Side-chain changes in an antibody Fv against a DUF951 domain-containing protein

The target is a DUF951 domain-containing protein, with this sequence: MPLKLNVGDIVVLKKSHPCGGNEFEIKRVGMDFRIKCIKCGKELWIDRVNLEKRVRKVMQAEGGEEKA

The starting Fv, numbered sequentially along each of its VH and VL chains, is: VH: QVQLVQSGAEVKKPGASVKVSCKAFGYDFIDDDIHWVRQAPGQGLEWVGWIDPEDGETKYAQKFQGRVTMTRDTSISTAYMELSRLRSDDTAVYYCARETSDVQTMALDVWGQGTMVTVSS VL: DIQMTQSPSSVSASVGDRVTIACRASQDIMDQLNWYQQRPGKAPQLLIYAADTLQSGVPSRFSGSGSGTDFTLTINSLQPEDFATYYCQQGNHSIYTFGGGTKLEIK

Computed backbone of the complex, before any changes:
Amino acid sequence: MPLKLNVGDIVVLKKSHPCGGNEFEIKRVGMDFRIKCIKCGKELWIDRVNLEKRVRKVMQAEGGEEKA
Amino acid sequence: QVQLVQSGAEVKKPGASVKVSCKAFGYDFIDDDIHWVRQAPGQGLEWVGWIDPEDGETKYAQKFQGRVTMTRDTSISTAYMELSRLRSDDTAVYYCARETSDVQTMALDVWGQGTMVTVSS
Amino acid sequence: DIQMTQSPSSVSASVGDRVTIACRASQDIMDQLNWYQQRPGKAPQLLIYAADTLQSGVPSRFSGSGSGTDFTLTINSLQPEDFATYYCQQGNHSIYTFGGGTKLEIK
């Protein structure tokens, strides 16, 4: 089943940013994603296949953030 | 220390199979994929595939599809690669490597010492 | 699969020289390019990840740059321990490929 990922969603990933944060806001969607580490604010690129492989949880954008 | 320790050298005849082991130390084995990379004598690095130790999911390079099987035993923190129907051009050092825990890279940050597999008639 | 092309395939240099090694991807891989050093008889070691970030313990004389399809590894002021083979690698779409390697030899 394809994962539904929208701009503004928060994803909890299996892997962390080097700062230790594992929650990321989706800033751009497509074949390549731009995601932002919630803990430190740093943005990075990741392709859709690798992102989907790493997602543990998706939290909806509207109404605030949800944690795993 | 984070470390991957591989089984010893193997000598095989064409048509046989080989199974190489890779035991992980110093980290939680299920957290990070284990990759297998080979290197024929005097040649470059060639990716064989990965296994996700958490659920056993695998992906293989197209060249090895149908001849390679990657498995793991989480109770002893060990990954395995089995290559079947061996031929002389499978002679290589076979490395296991851990995929980094860092989200932004698809890098291999810890490597085993390598296992020489020699296929000769 | 994304092909990685390294150039040159070999280079001779002296201690103290500056050396630049190129890697080209057949498709845009953003900044997702990693470099490895392999000394003779040893396993490869991760050197640089995400195009320009040094792995812990790697000397500052190493640097990486590039994005998209064109990447470079630079070694400033070569040391004797830097004579090795260097590989670039990418893992987009969870399929990994390596460049053909660049052998750095002492002159």

Every structure and binding effect described here is a computational prediction, not a measurement.

Trial 1 makes the change VL H93V, which according to the prediction leaves the binder no better or worse at holding the target. Histidine and valine at this CDR-L3 position both rest against target V49 and hydrogen-bond to target D47 through their backbone. Neither contact seems to need the histidine ring. The starting Fv remains the working design.

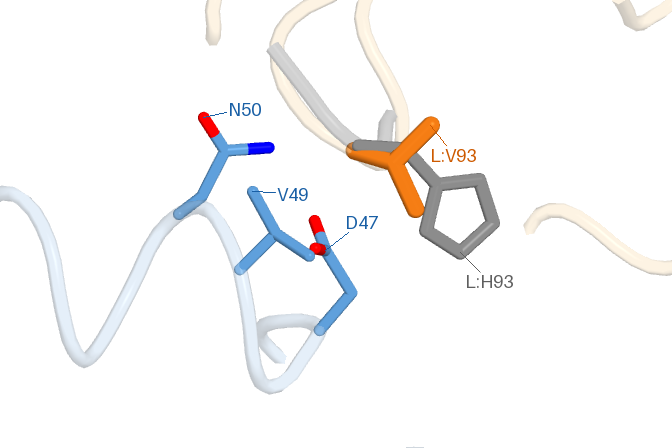
VL H93V is shown with target D47, V49 and N50, with the old side chain gray, the new one orange and target residues blue. Dashes in these pictures mark polar contacts in a single prediction; the text goes by what most predictions agree on, which may be fewer bonds.

Trial 2 tests VH S101E/V103S in CDR-H3, and it would seem that the pair leaves predicted affinity lower. VH 101 only grazes the target either way. VH V103 lies against target K15, S16 and F24 and shares a main-chain hydrogen bond with S16, whereas serine gives up S16 and F24 and engages target R54. Losing a nonpolar group beside an aromatic ring is a plausible cost, though the two changes cannot be separated. Neither is kept.

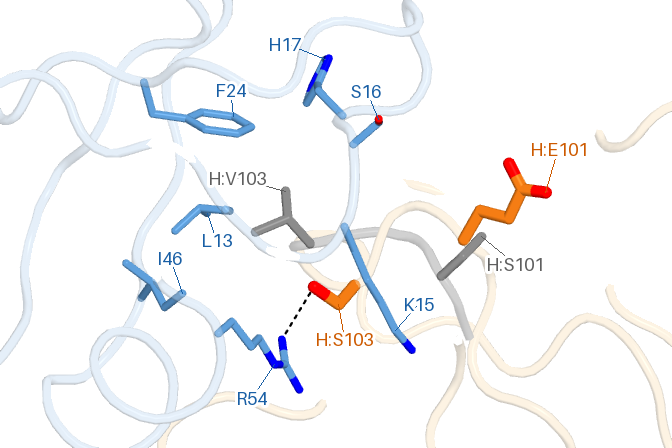
VH S101E/V103S is shown with target residues including K15, S16, F24 and R54.

In trial 3, the binder carrying VL N92R shows a gain in predicted affinity over the working design. Like the asparagine, this CDR-L3 arginine touches target D47, but its long, positively charged side chain also forms a salt bridge with target D32. That pairing probably explains the gain, even though VH D32 loses its bridge to target K15. The change joins the working design.

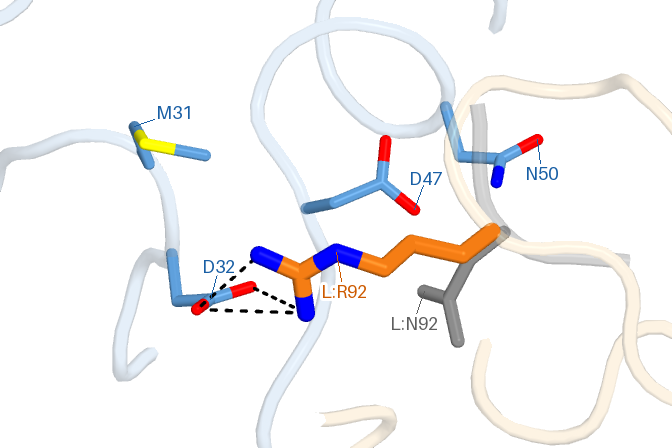
VL N92R is shown with target M31, D32, D47 and N50.

Trial 4 introduces VL M30D, which is predicted to make the binder about as good at holding the target as before. The CDR-L1 methionine sits against target D32 and W45. Aspartate loses that packing and brings a negative charge close to target D32. This looks unfavorable, so the contacts do not explain the even result. Methionine stays.

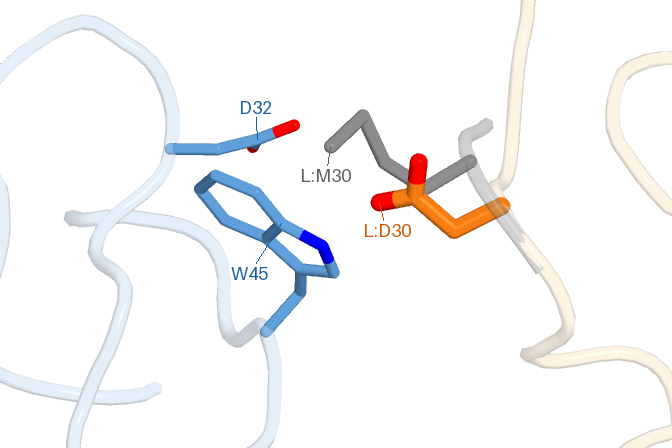
VL M30D is shown with target D32 and W45.

Trial 5 combines VH E99L/VL G91S, and the pair appears to leave computed affinity far lower. VH E99 in CDR-H3 forms salt bridges with target K15 and R54, while the uncharged leucine hardly reaches R54. In CDR-L3, serine keeps the glycine's backbone hydrogen bond to target N50. The lost bridges are an obvious suspect, but adding a side chain at VL 91 may also contribute. Both changes are dropped.

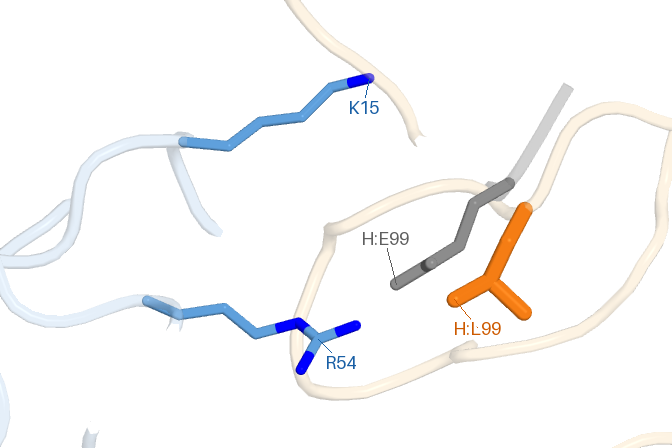
VH E99L is shown with target K15 and R54.

In trial 6, the binder carrying VH D33T shows a loss of predicted affinity relative to the working design. The CDR-H1 aspartate's salt bridge with target K53 becomes a hydrogen bond, and VH D52 loses its bridges to target K14 and K53. A neutral hydroxyl seems a poor substitute for a carboxylate among these lysines. Aspartate is retained.

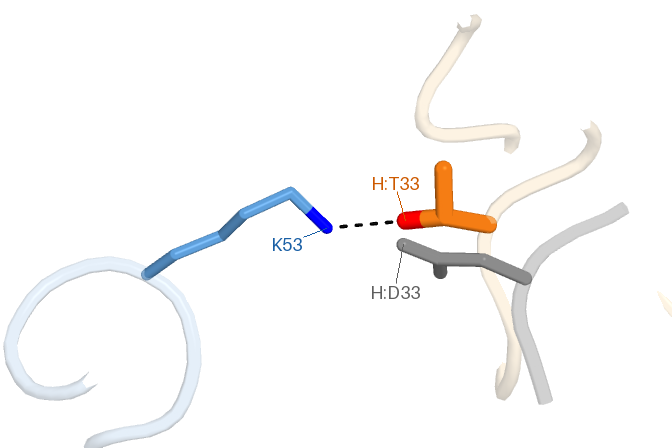
VH D33T is shown with target K53.

Trial 7 tests VH S101N/VL S94D, which according to the prediction makes the binder better at holding the target. Both serines only brush the target surface. In CDR-H3, the new asparagine hydrogen-bonds to the backbone of target K14 and S16, a job that suits its longer, amide-tipped side chain, and its own main chain also bonds with S16. In CDR-L3, the aspartate settles against target V49. Elsewhere, VH D33 gains a salt bridge with target R54, while VL Q32 loses its hydrogen bond to target W45. Either change could be responsible, and both are carried forward.

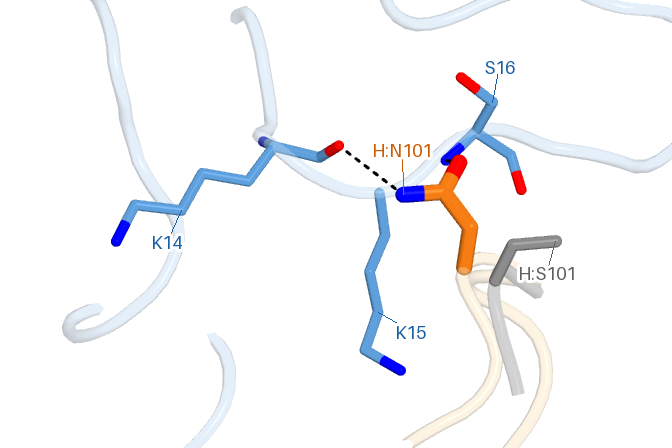
VH S101N is shown with target K14, K15 and S16.

Trial 8 makes VL D94H, which would seem to leave modelled affinity lower. Histidine leans on target N50 and K53 instead of V49. The bridge from VH D33 to target R54 disappears, as does the bond from VH N101 to target K14. An acid may suit this basic neighborhood better than a bulkier, mostly neutral ring. The working design keeps VL D94.

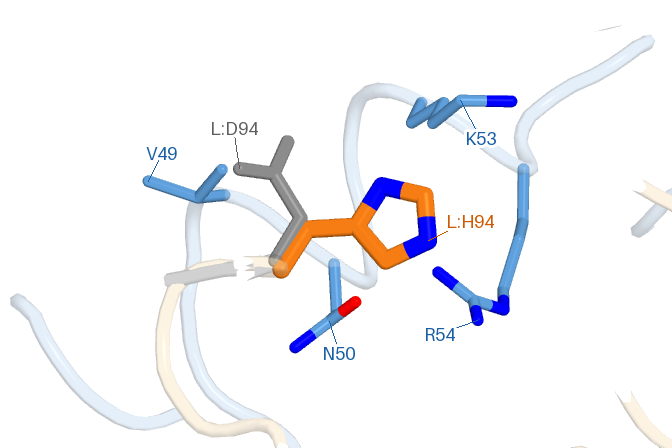
VL D94H is shown with target V49, N50, K53 and R54.

In trial 9, the binder carrying VL G91K shows a large loss of predicted affinity against the working design. The backbone hydrogen bond to target N50 survives, but VH D33 loses its bridge to target R54 and VH D52 loses those to target K14 and K53. Such effects on the other chain suggest that making room for a long, charged side chain shifts how the Fv sits. Glycine stays.

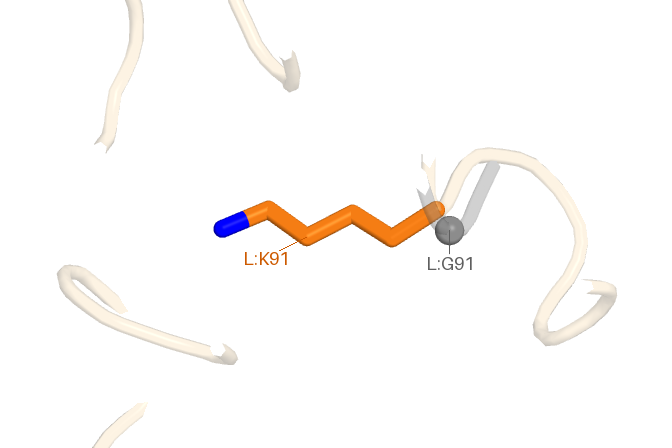
VL G91K is shown, with no target residue near enough to be drawn.

Trial 10 pairs VH T100Q/V103N in CDR-H3, and the prediction is that the binder becomes worse at holding the target. Glutamine preserves the backbone hydrogen bond to target K15. Asparagine keeps the main-chain bond with target S16, but trades the valine's packing against target K15, S16, H17, F24 and L44 for contact with P18. As in trial 2, a polar residue seems ill suited to this partly hydrophobic patch, although the accompanying change may share the blame. Neither is adopted.

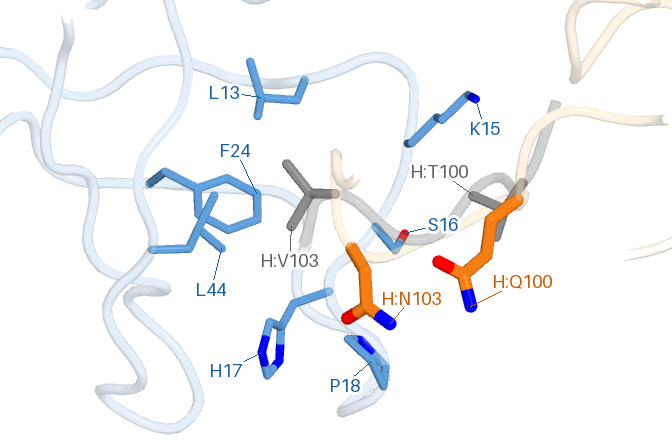
VH T100Q/V103N is shown with target residues including K15, S16, P18, F24 and L44.

Trial 11 tests VH T100E/D102Y, also in CDR-H3, and it appears to leave predicted affinity far lower. VH 100 still bonds to target K15 through its backbone, and VH 102 still touches target P18, so the direct contacts explain little. VH N101, between them, loses its hydrogen bonds to the backbone of target K14 and S16, which hints that larger neighbors distort the loop. The working design is unchanged.

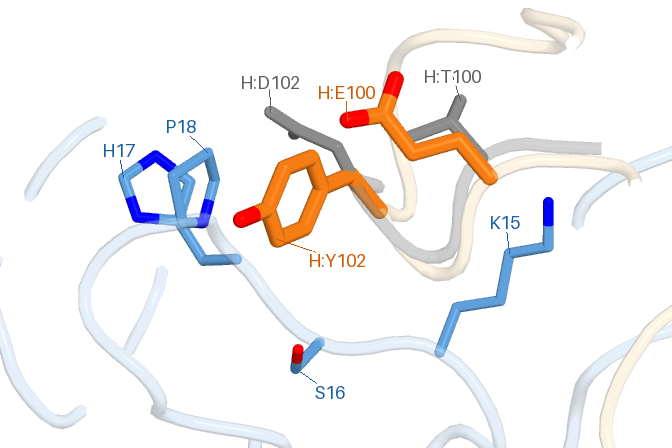
VH T100E/D102Y is shown with target K15, S16, H17 and P18.

In trial 12, the binder carrying VH V103P/VL H93F shows a large drop in computed affinity from the working design. Proline touches target L13 and F24 but loses the valine's other contacts, including the main-chain bond with target S16. Its ring restricts the backbone and removes the amide hydrogen, so being nonpolar may not be enough here. Phenylalanine keeps the histidine's contacts and adds packing against target M31 and D47. Proline is thus the likelier cause, though it is not tested alone. Both are set aside.

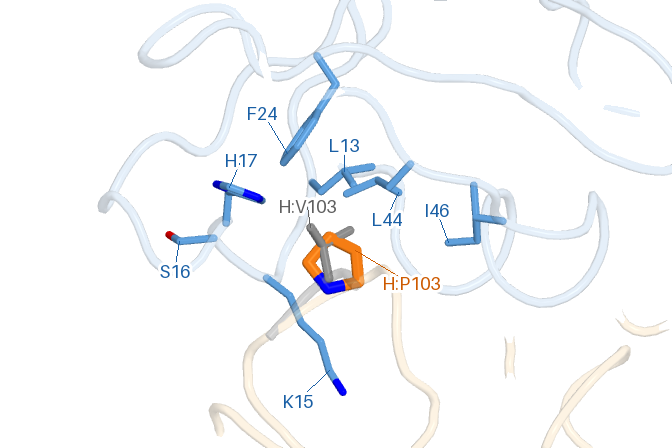
VH V103P is shown with target residues including L13, S16, F24 and L44.

Trial 13 introduces VH E54S/D102S, which is predicted to make the binder far worse at holding the target. VH E54 in CDR-H2 forms salt bridges with target K14 and R56, whereas the short, neutral serine finds no lasting contact. Serine at VH 102 only skims target P18, where aspartate rests against it, and VH N101 again loses hydrogen bonds. Lost charge pairing and a looser CDR-H3 could both contribute. Neither change is kept.

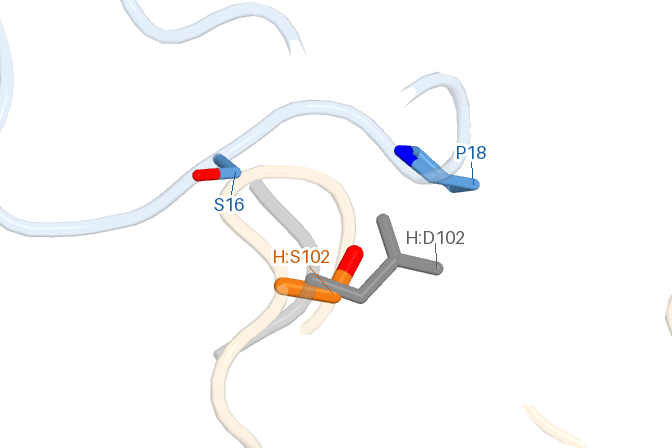
VH D102S is shown with target S16 and P18.

Trial 14 combines VH E54Y/Q104W, and it would seem that expected affinity ends up far lower. Tyrosine forfeits the bridges to target K14 and R56 and makes no stable contact in return. In CDR-H3, tryptophan leaves the glutamine's partners, target H17 and P18, for the hydrophobic L13, I35, L44 and I46. That new packing may fail to repay the lost bridges, or the large ring may itself displace the loop. The pair is dropped.

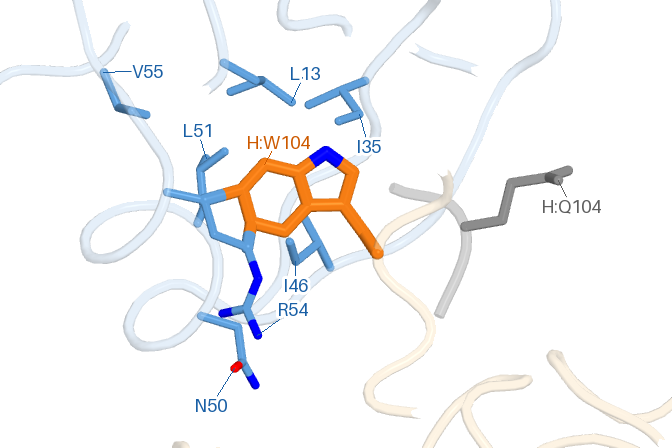
VH Q104W is shown with target residues including L13, I35 and I46.

In trial 15, the binder carrying VH D102N shows a gain in predicted affinity compared with the working design. Asparagine lies against target P18 just as aspartate does, and VL H93 picks up packing against target D47. So small a difference in contacts does not clearly explain the gain. One possibility is that a neutral amide of the same size is easier to withdraw from water than a carboxylate with no salt-bridge partner on the target. The change enters the working design.

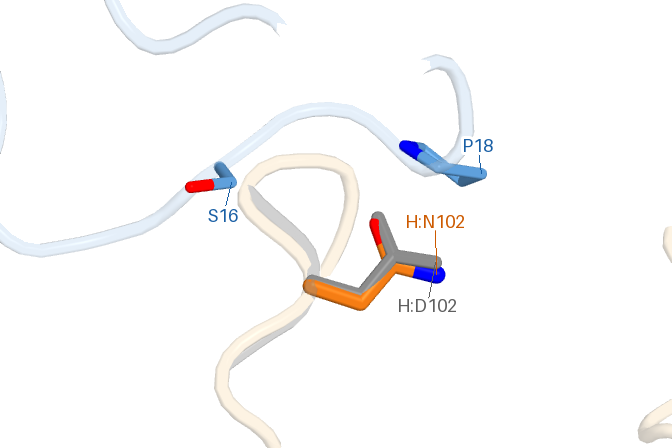
VH D102N is shown with target S16 and P18.

Trial 16 makes VL H93I, which according to the prediction leaves the binder no better or worse at holding the target. Isoleucine gives up the packing against target D47 but keeps the backbone hydrogen bond to it, along with the contact with target V49. It behaves much like valine in trial 1, and histidine stays.

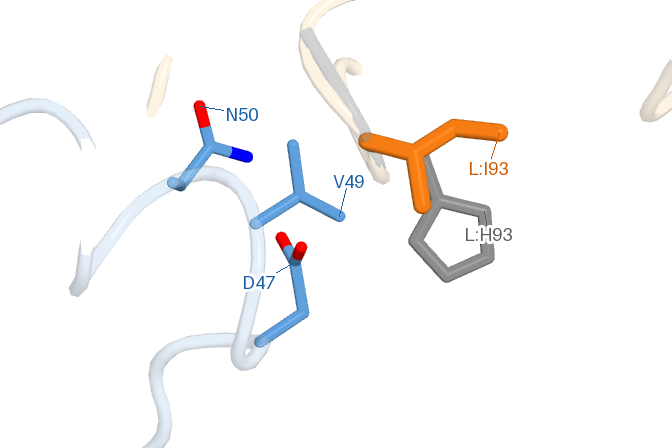
VL H93I is shown with target D47, V49 and N50.

Trial 17 tests VL H93N, which seems to leave predicted affinity about where it was. Asparagine also loses the packing against target D47 while keeping the backbone bond and the contact with target V49. Since polar and nonpolar replacements fare alike, the main chain probably does most of the work here. Histidine is retained.

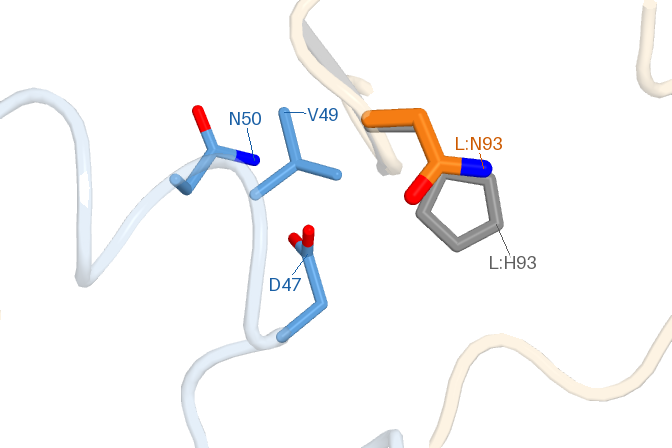
VL H93N is shown with target D47, V49 and N50.

The best design overall is the one from trial 15, which carries VH S101N/D102N and VL N92R/S94D. It is predicted to bind far better than the starting Fv, and its interface is modelled with confidence. Its sequence is: VH: QVQLVQSGAEVKKPGASVKVSCKAFGYDFIDDDIHWVRQAPGQGLEWVGWIDPEDGETKYAQKFQGRVTMTRDTSISTAYMELSRLRSDDTAVYYCARETNNVQTMALDVWGQGTMVTVSS VL: DIQMTQSPSSVSASVGDRVTIACRASQDIMDQLNWYQQRPGKAPQLLIYAADTLQSGVPSRFSGSGSGTDFTLTINSLQPEDFATYYCQQGRHDIYTFGGGTKLEIK

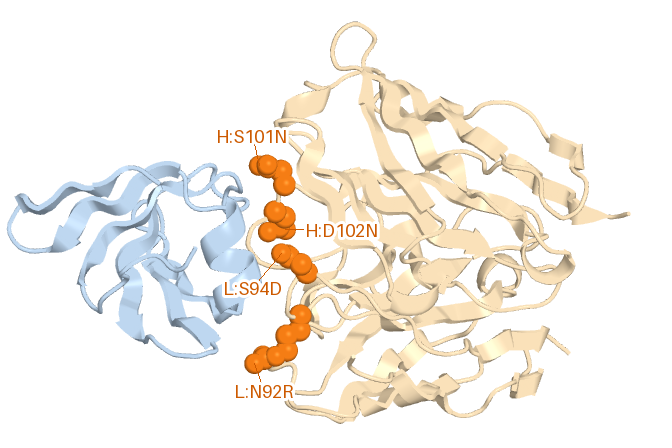
The whole final complex is shown with the target pale blue, the binder pale orange and the side chains that differ from the start as orange spheres.

The predictions favor a binder that matches this target's charges locally. Acidic side chains at VH 33, 52, 54 and 99 meet the basic target residues K14, K15, K53, R54 and R56, and VL D94 joins them in the final model by bridging to target R54. Every variant that removes one of these acids fares worse, although only VH 33 and VL 94 are tested alone and VH 52 is never varied. Opposite target D32 the preference reverses, and arginine is favored at VL 92.

In CDR-H3, the predictions favor a close fit along target K14 to P18: asparagine at VH 101 to bond with the backbone, neutral asparagine at VH 102, and a compact, nonpolar valine at VH 103 against target F24 and L44. VL 91 is best left as glycine, while VL 93 accepts varied side chains and VL 30 tolerates aspartate. Lysine at VL 91 is the clearest single change to avoid. On the weaker evidence of paired changes, the predictions also discourage polar residues or proline at VH 103 and larger side chains at VH 100, 102 and 104.